# Tuning a nanobody against a MoaD/ThiS family protein

The target is a small bacterial protein of the MoaD/ThiS family, whose members typically act as sulfur carriers.

Target sequence: MDVDVTLYPPLRHNRFSRATVSLKEPATIDTLLEHLVINQHEVGSVYVNGEYGVFSQSLANGDRVTLLPLIGGG

The binder is a 123-residue nanobody, numbered sequentially rather than by an antibody scheme.

Starting sequence: QVQLVESGGGLVQAGGSLRLSCAASGFTSSNYIMGWYRQAPGKEREFVAAIESGRGNTYYADSVKGRFTISRDNAKNTVYLQMNSLKPEDTAVYYCAVELLTSDASEDDYLYWGQGTQVTVSS

Computed backbone of the complex, before any changes:
């Protein structure tokens, strides 16, 4: 599956701001984070197709994912 | 149509303050991220600050943390950037941006930009 991913600083450091990411099915937000080498504790907010999401949420082809950093946790 | 209108830019001496405003219209998404980016001559556009529409969480680039404050007025669909302790390196065109977190019809790009407002900080 392909998902469109947007990262906010500092998550984009040495990665990307926006890209299409290819994942093997089945995939969740946790799977995406492992692929990008992002620790869950770095993430404060997850949006999937405009809705607040959780790390265990299943992803589908064409999903839009936005990741924002944890406030105060760096 | 999404429209973003920036104002509040100008010329200020180092150590001074400015407040930028961005009035937003033309979208109905309940979840979006509004923010500020800047571009100095010969440099790439860089992130400055952002605020989430729902939770109100704020995010800052390290270079402005502690000096700039982003806020919003829900009643006016307006986002502000309070810039204090300005430095010559803050000189840039400042762009307001809104990132819609859902794909609306026919949109390939979910990030929309204003026209920009010039901020010049003299020594």
């Amino acid at each position: 599956m392909d998902v469109d991913v947007t990262l906010y600083p500092p998550l984009r450091h040495n990665r990307f701001s926006r890209a299409t990411v290819s994942l093997k099915e089945p995939a969740t937000i946790d799977t995406l984070l492992e692929h990008l080498v992002i620790n869950q504790h770095e993430v404060g907010s997850v949006y999937v197709n405009g809705e607040y999401g959780v790390f265990s949420q299943s992803l589908a082809n064409g999903d839009r994912v936005t990741l924002l950093p944890l406030i105060g946790g760096g | 149509q999404v429209q973003l209108v920036e104002s509040g830019g100008g010329l200020v001496q180092a150590g001074g303050s400015l407040r930028l405003s961005c009035a937003a219209s033309g979208f109905t998404s309940s979840n979006y991220i509004m923010g500020w980016y800047r571009q100095a001559p010969g440099k790439e556009r860089e992130f400055v600050a952002a605020i989430e529409s729902g939770r109100g969480n704020t995010y800052y680039a390290d270079s402005v943390k502690g000096r700039f404050t982003i806020s919003r007025d829900n009643a006016k669909n307006t986002v502000y950037l309070q810039m204090n302790s300005l430095k010559p390196e803050d000189t840039a065109v400042y762009y307001c941006a809104v990132e819609l977190l859902t794909s609306d019809a026919s949109e390939d790009d979910y990030l929309y930009w204003g026209q920009g407002t010039q901020v010049t900080v003299s020594s």

The site is a face of β-strands and adjoining loops, where target Tyr8, Tyr47 and Leu68 offer packing surfaces and Arg18 and Arg64 supply positive charge. All structures and binding effects here are computed, and none has been tested experimentally. Each design modifies the best one so far, called the template, and is compared with it.

## The middle of the site

We begin with Gly54Lys/Glu99Leu/Leu101Ile/Tyr110Lys. Gly54 has no steady contact, Glu99 hydrogen-bonds to target Tyr8, Leu101 packs against target Tyr47, Gly50 and Thr66, and Tyr110 against target Arg18 and Arg64. With these substitutions, the complex is predicted to form less readily. No reliable pose emerges, so explanations are inferences: leucine cannot hydrogen-bond like Glu99, and Lys110 may repel the arginines.

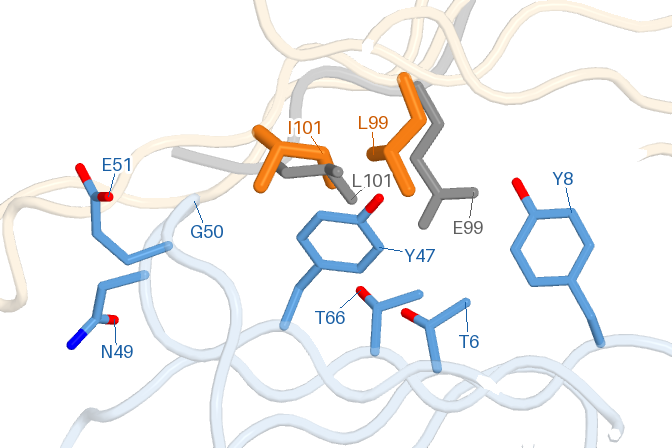
Glu99Leu/Leu101Ile overlaid on the template pose near target Tyr8, Tyr47 and Thr66, with old side chains gray, new ones orange and target residues blue. Dashes in these pictures mark polar contacts in a single prediction; a bond that most other predictions lack is treated as absent in the text.

Tyr59His/Leu101Tyr replaces the tyrosine lying on target Leu68 and Pro69, along with Leu101, whose backbone also bonds to target Gly50. Introduced into the binder, the pair compromises predicted affinity. The placement becomes uncertain; a tyrosine may be too bulky for the leucine's niche.

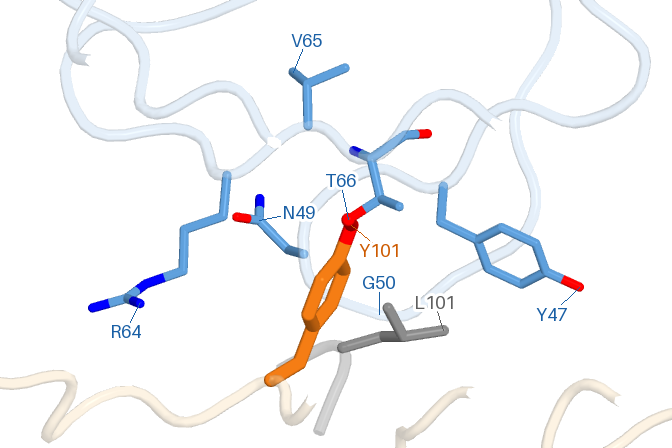
Leu101Tyr beside target Tyr47, Gly50 and Thr66.

In Glu52Asp/Asn57Ser/Glu99Lys/Ser103Thr, Glu52 starts out hydrogen-bonded to target Ser45 and Tyr47, Asn57 rests on target Ile71, Glu99 meets target Tyr8, and Ser103 has no steady partner. This binder underperforms the template in the model and finds no dependable position. The shorter CDR2 side chains may fall short, while Lys99 reverses a charge near target Arg64.

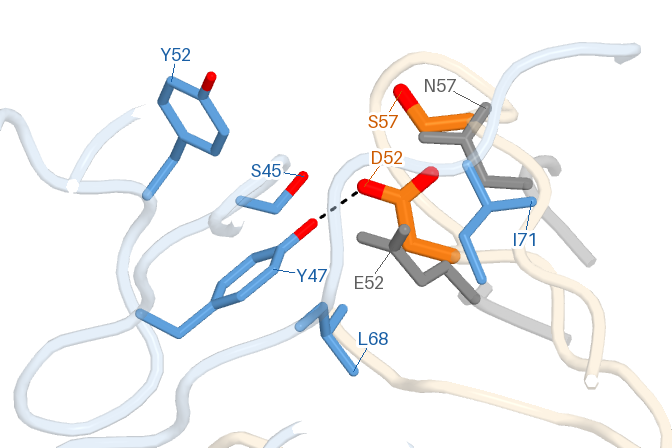
Glu52Asp/Asn57Ser near target Ser45, Tyr47 and Ile71.

## The edge at target Arg18 and Arg64

Tyr59Phe/Ser103Asp/Glu107Met/Tyr110Lys alters both packing tyrosines, the uninvolved Ser103, and Glu107, whose backbone bonds to target Arg64. The expected effect on affinity is detrimental. The new contacts are unresolved, though a lysine again faces the arginines.

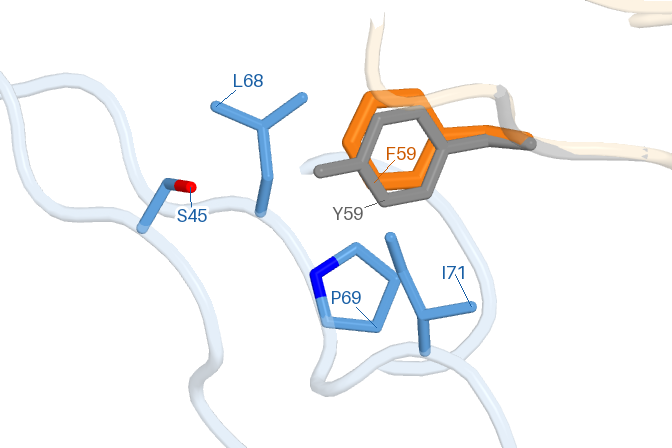
Tyr59Phe overlaid on the template pose near target Leu68, Pro69 and Ile71.

Next comes Arg55Lys/Tyr110Asn, where Arg55 lies against target Tyr52 and Tyr110 against the arginines. The predicted outcome for binding is a decline, without a trustworthy pose. Both substitutions remove flat groups suited to stacking, which may be the cost.

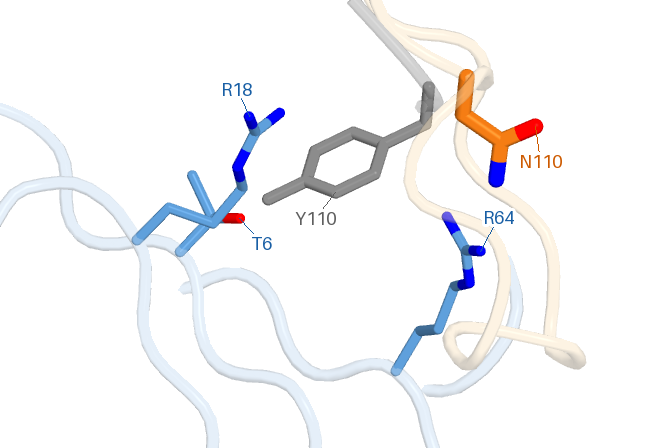
Tyr110Asn overlaid on the template pose near target Arg18 and Arg64.

## Around target Tyr8

Glu99Phe/Glu107Asp changes the residues bonded to target Tyr8 and Arg64, respectively. The modeled complex forms less readily, and its geometry is unclear. Phenylalanine cannot replace the carboxylate's hydrogen bond, a plausible cause.

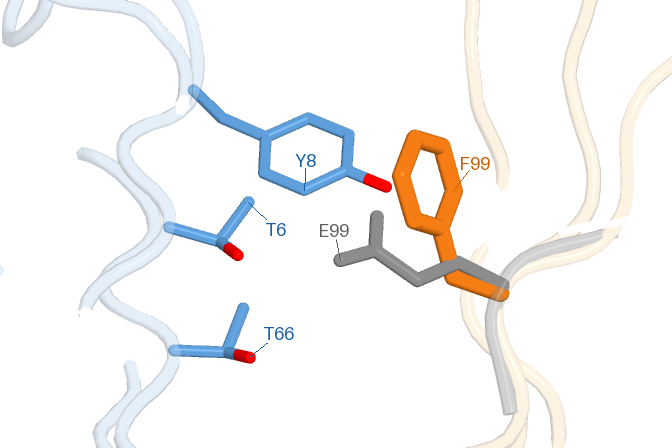
Glu99Phe overlaid on the template pose near target Thr6, Tyr8 and Thr66.

Thr58Ala/Glu99Asp trims a threonine that grazes target Ile71 and shortens the acid at target Tyr8. The pair gives a greatly improved predicted affinity and becomes the template. Ala58 still only grazes, but Asp99 keeps the hydrogen bond and adds a salt bridge to target Arg64. Binder Arg55 gains a bond to the backbone of target Gly44. The backbones of binder Thr102 and Asp108 now bond to target Arg64 and Arg18, respectively, while Glu107 lets go. The shorter acid probably seats CDR3 better, although neither substitution is tested alone.

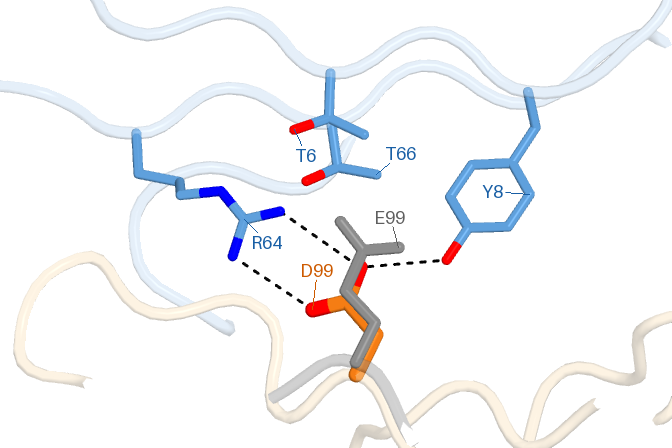
Glu99Asp among target Tyr8, Arg64 and Thr66.

Consider Ile33Phe/Arg55His/Leu101Ile/Thr102Ser. Ile33 packs on target Tyr8 and Leu68, Arg55 contacts target Gly44, Ser45 and Tyr52, Leu101 sits on target Tyr47 and Thr66, and Thr102 bonds to target Arg64. This binder is predicted to fall far below the template, with no settled orientation. A ring at position 33 may crowd the center.

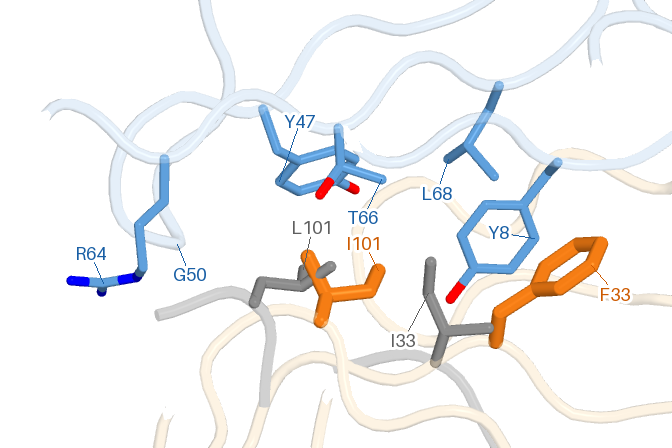
Leu101Ile/Ile33Phe near target Tyr8, Tyr47, Thr66 and Leu68.

Ile33Tyr/Leu100Tyr enlarges the same isoleucine and a leucine that brushes target Gly50. The computed effect on affinity is strongly detrimental. The model cannot place this binder reliably, again consistent with crowding.

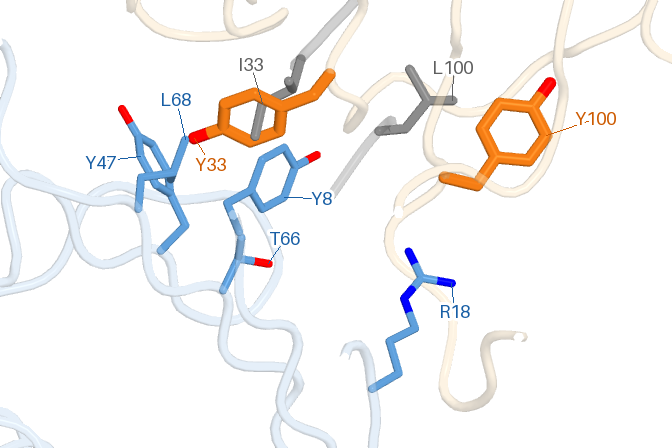
Ile33Tyr/Leu100Tyr near target Tyr8, Tyr47 and Leu68.

With Asp99Tyr/Thr102Leu, we change the acid linking target Tyr8 and Arg64, and the threonine whose backbone meets that arginine. A steep decline in binding is predicted. The pose is unresolved, but tyrosine cannot supply a salt bridge.

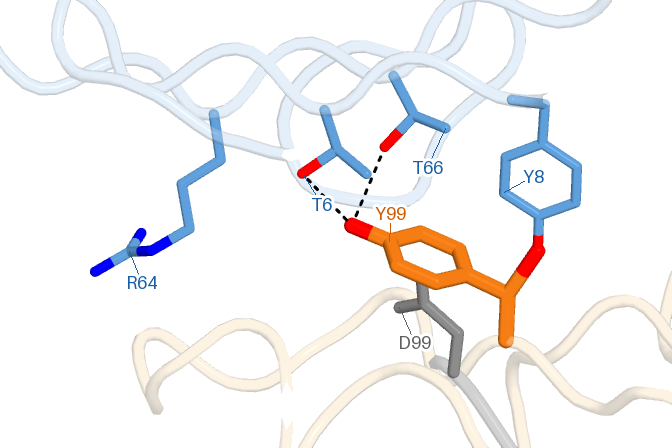
Asp99Tyr among target Tyr8, Arg64 and Thr66.

## The patches at target Pro69 and Tyr47

Tyr59Arg/Asp99Pro/Leu100Ile/Asp108Arg involves Tyr59, now spanning target Leu68, Pro69 and Ile71, the bridging Asp99, the peripheral Leu100, and Asp108, backbone-bonded to target Arg18. The complex is expected to form far less readily, and no clear arrangement appears. Losing acids while adding arginines probably suits this positive face poorly.

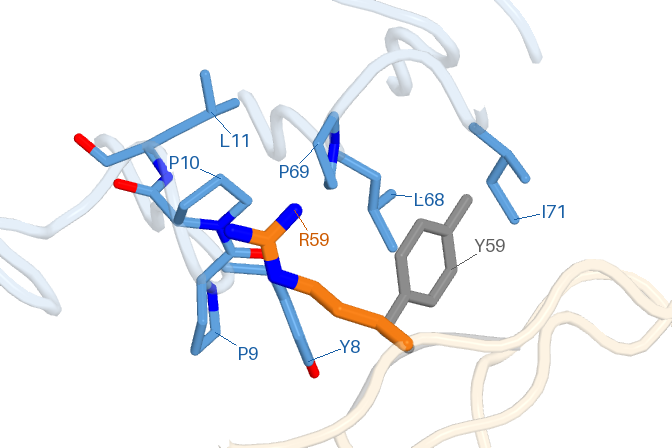
Tyr59Arg overlaid on the template pose near target Tyr8, Pro69 and Ile71.

Ile33Tyr/Leu100Ile/Leu101Ile/Tyr110Val changes the isoleucine on target Tyr8, both leucines near target Gly50, and Tyr110, which in this template also hydrogen-bonds to target Asp4. Predicted affinity is severely compromised. With the docking uncertain, bulk at 33, altered branching at 101 and the lost ring at 110 are all candidates.

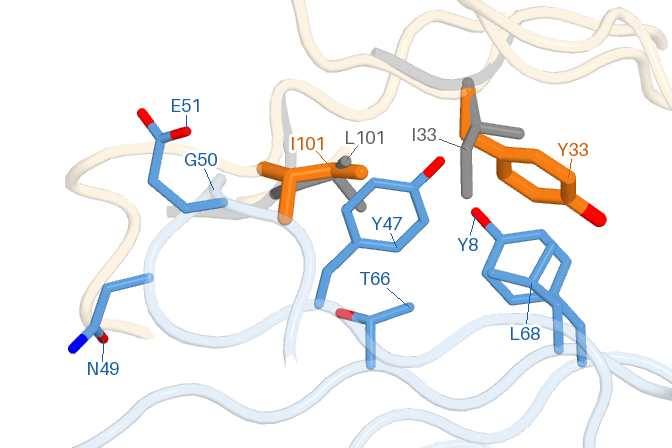
Leu101Ile/Ile33Tyr overlaid on the template pose near target Tyr8, Tyr47 and Leu68.

In Ser29Ala/Gly54Asn/Tyr59Leu/Glu107Lys, Ser29 and Glu107 have no steady contacts, Gly54 skims target Tyr52, and Tyr59 covers the target's Pro69 patch. This binder outperforms the template in the model and replaces it. Asn54 packs against target Tyr47, and Leu59 trades target Leu68 for Tyr8 while keeping Pro69 and Ile71. Ala29 and Lys107 make no steady contact, and Arg55 loses its bonds to target Gly44 and Ser45. The new packing at 54 and 59 may explain the gain, but the credit cannot be divided.

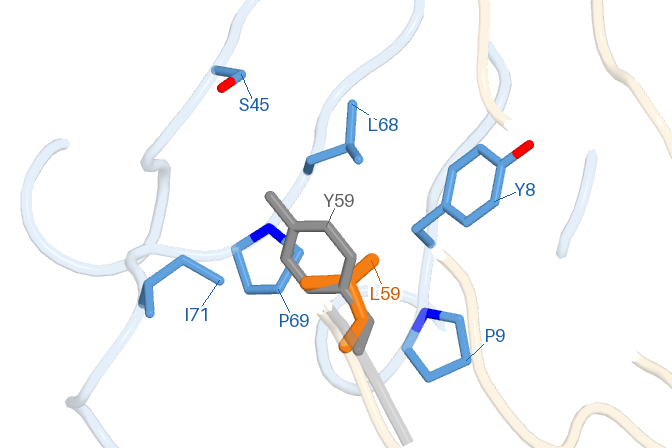
Tyr59Leu near target Tyr8, Pro69 and Ile71.

Asn31Leu/Ile33Trp/Leu101His/Asp108Glu affects Asn31 and Leu101, which both touch target Tyr47 and bond to the Gly50 backbone, plus Ile33 on target Tyr8 and Asp108 at target Arg18. The expected effect is highly detrimental, leaving no credible pose. Leu31 lacks a polar side chain, and tryptophan likely overfills position 33.

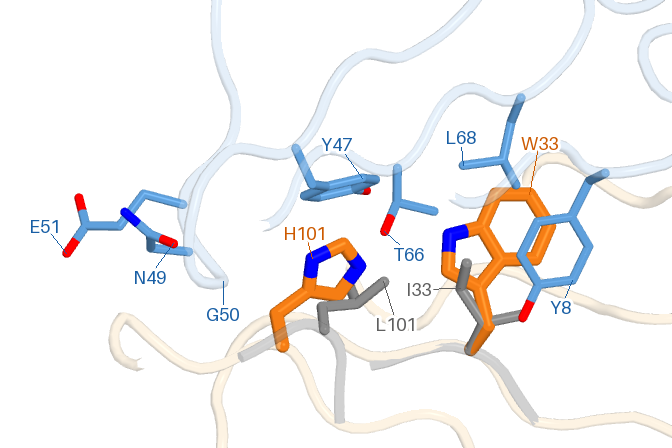
Leu101His/Ile33Trp overlaid on the template pose near target Tyr8, Tyr47 and Leu68.

## The flanks of the interface

Now take Asn31Ser/Arg55Met/Thr102Ser/Tyr110Phe. Asn31 bonds to target Gly50, Arg55 to target Tyr52, and Tyr110 to target Asp4 and Arg18, while Thr102 lightly touches target Asn49, Gly50 and Arg64. Predicted binding declines. Ser31 and Phe110 retain packing but lose their hydrogen bonds, and Met55 merely brushes target Ser45. A backbone bond from Ser102 to target Arg64 apparently does not compensate.

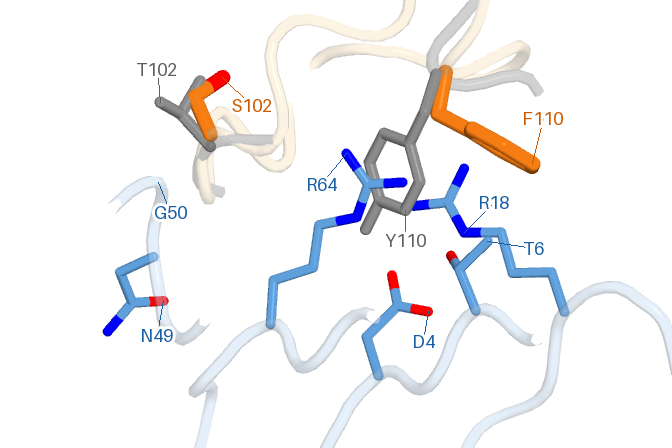
Tyr110Phe/Thr102Ser near target Asp4, Arg18 and Arg64.

Leu59Tyr/Thr102Ser changes the leucine on target Tyr8, Pro69 and Ile71, and the lightly engaged threonine. The complex is predicted to form less readily. Tyr59 returns to target Leu68 and gives up Tyr8, which binder Phe47 now touches, and Ser102 again bonds to target Arg64. Leucine may fit better here, but no contact loss clearly explains the result, and Ser102 could contribute.

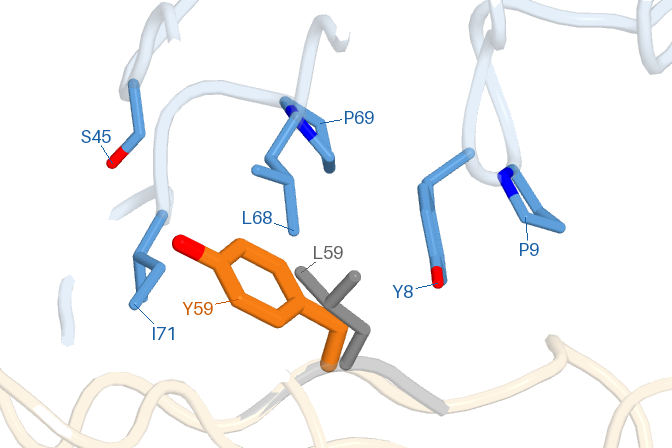
Leu59Tyr near target Tyr8, Leu68, Pro69 and Ile71.

Arg55Tyr/Tyr110Leu replaces residues that both pack and hydrogen-bond, Arg55 at target Tyr52 and Tyr110 around target Arg18. Together they compromise computed affinity. Both newcomers keep the packing but form no hydrogen bonds, suggesting that these flanks reward polar contacts too.

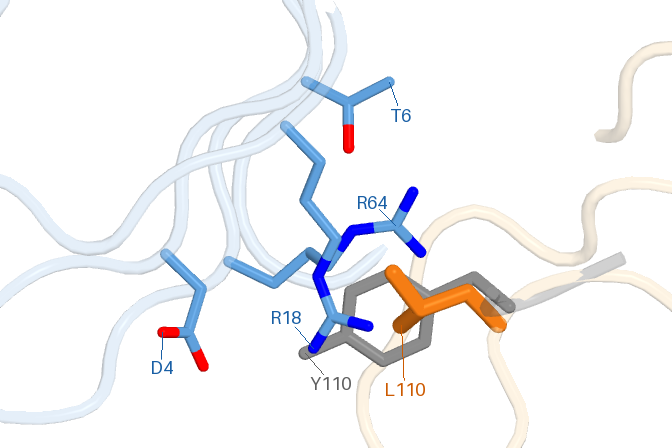
Tyr110Leu near target Asp4, Arg18 and Arg64.

In Ala58Thr/Leu101Ile/Thr102Ser/Tyr110Lys, Ala58 and Thr102 start with faint contacts, Leu101 with its backbone bond to target Gly50, and Tyr110 against the arginines. This binder is predicted to trail the template badly. Thr58 and Ser102 remain marginal. Ile101 still packs but loses the backbone bond, Lys110 scarcely reaches target Arg18, and Asp99 loses its salt bridge. Isoleucine's branching and lysine's charge may together unseat CDR3.

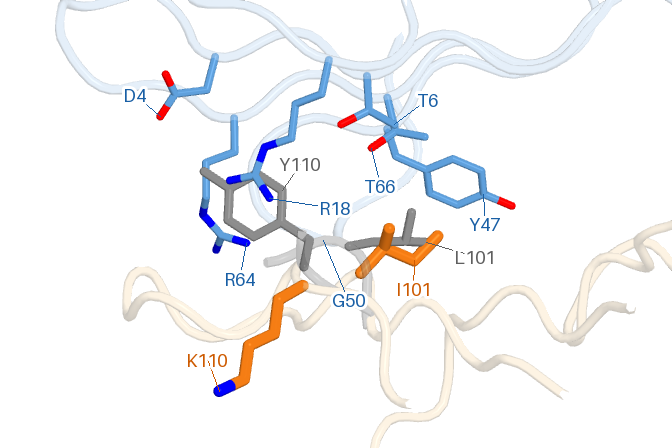
Leu101Ile/Tyr110Lys near target Arg18, Tyr47, Gly50 and Arg64.

## What the target favors

The best design carries Ser29Ala/Gly54Asn/Thr58Ala/Tyr59Leu/Glu99Asp/Glu107Lys. It is predicted to bind far better than the start, with moderate confidence in its interface.

Final sequence: QVQLVESGGGLVQAGGSLRLSCAASGFTASNYIMGWYRQAPGKEREFVAAIESNRGNALYADSVKGRFTISRDNAKNTVYLQMNSLKPEDTAVYYCAVDLLTSDASKDDYLYWGQGTQVTVSS

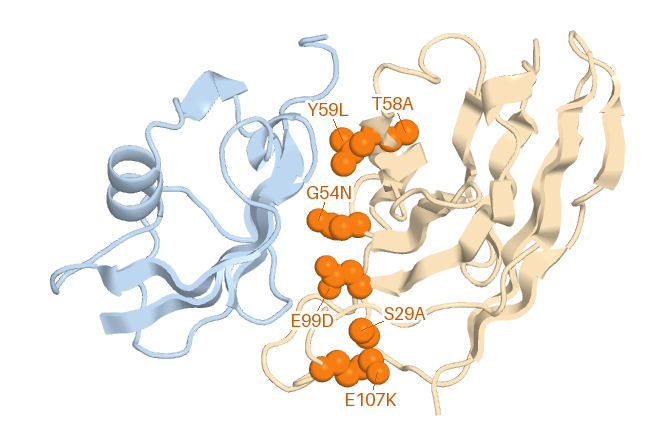
The final complex, with the target pale blue, the binder pale orange and side chains that differ from the start as orange spheres.

The predictions favor a short acid at binder position 99, linking target Tyr8 and Arg64, amid aliphatic side chains: Ile33 on target Tyr8 and Leu68, Leu59 on target Tyr8, Pro69 and Ile71, and Leu101 on target Tyr47 and Thr66, its backbone bonded to Gly50. Around these, they favor polar residues that also pack: Asn31, Glu52 and Asn54 at target Tyr47, Arg55 at target Tyr52, and Tyr110 among target Asp4, Arg18 and Arg64.

They disfavor aromatic bulk at binder position 33, replacing Leu101, removing the acid at 99, and putting lysine or a side chain unable to hydrogen-bond at 110. Since every design combines substitutions, each preference remains an inference.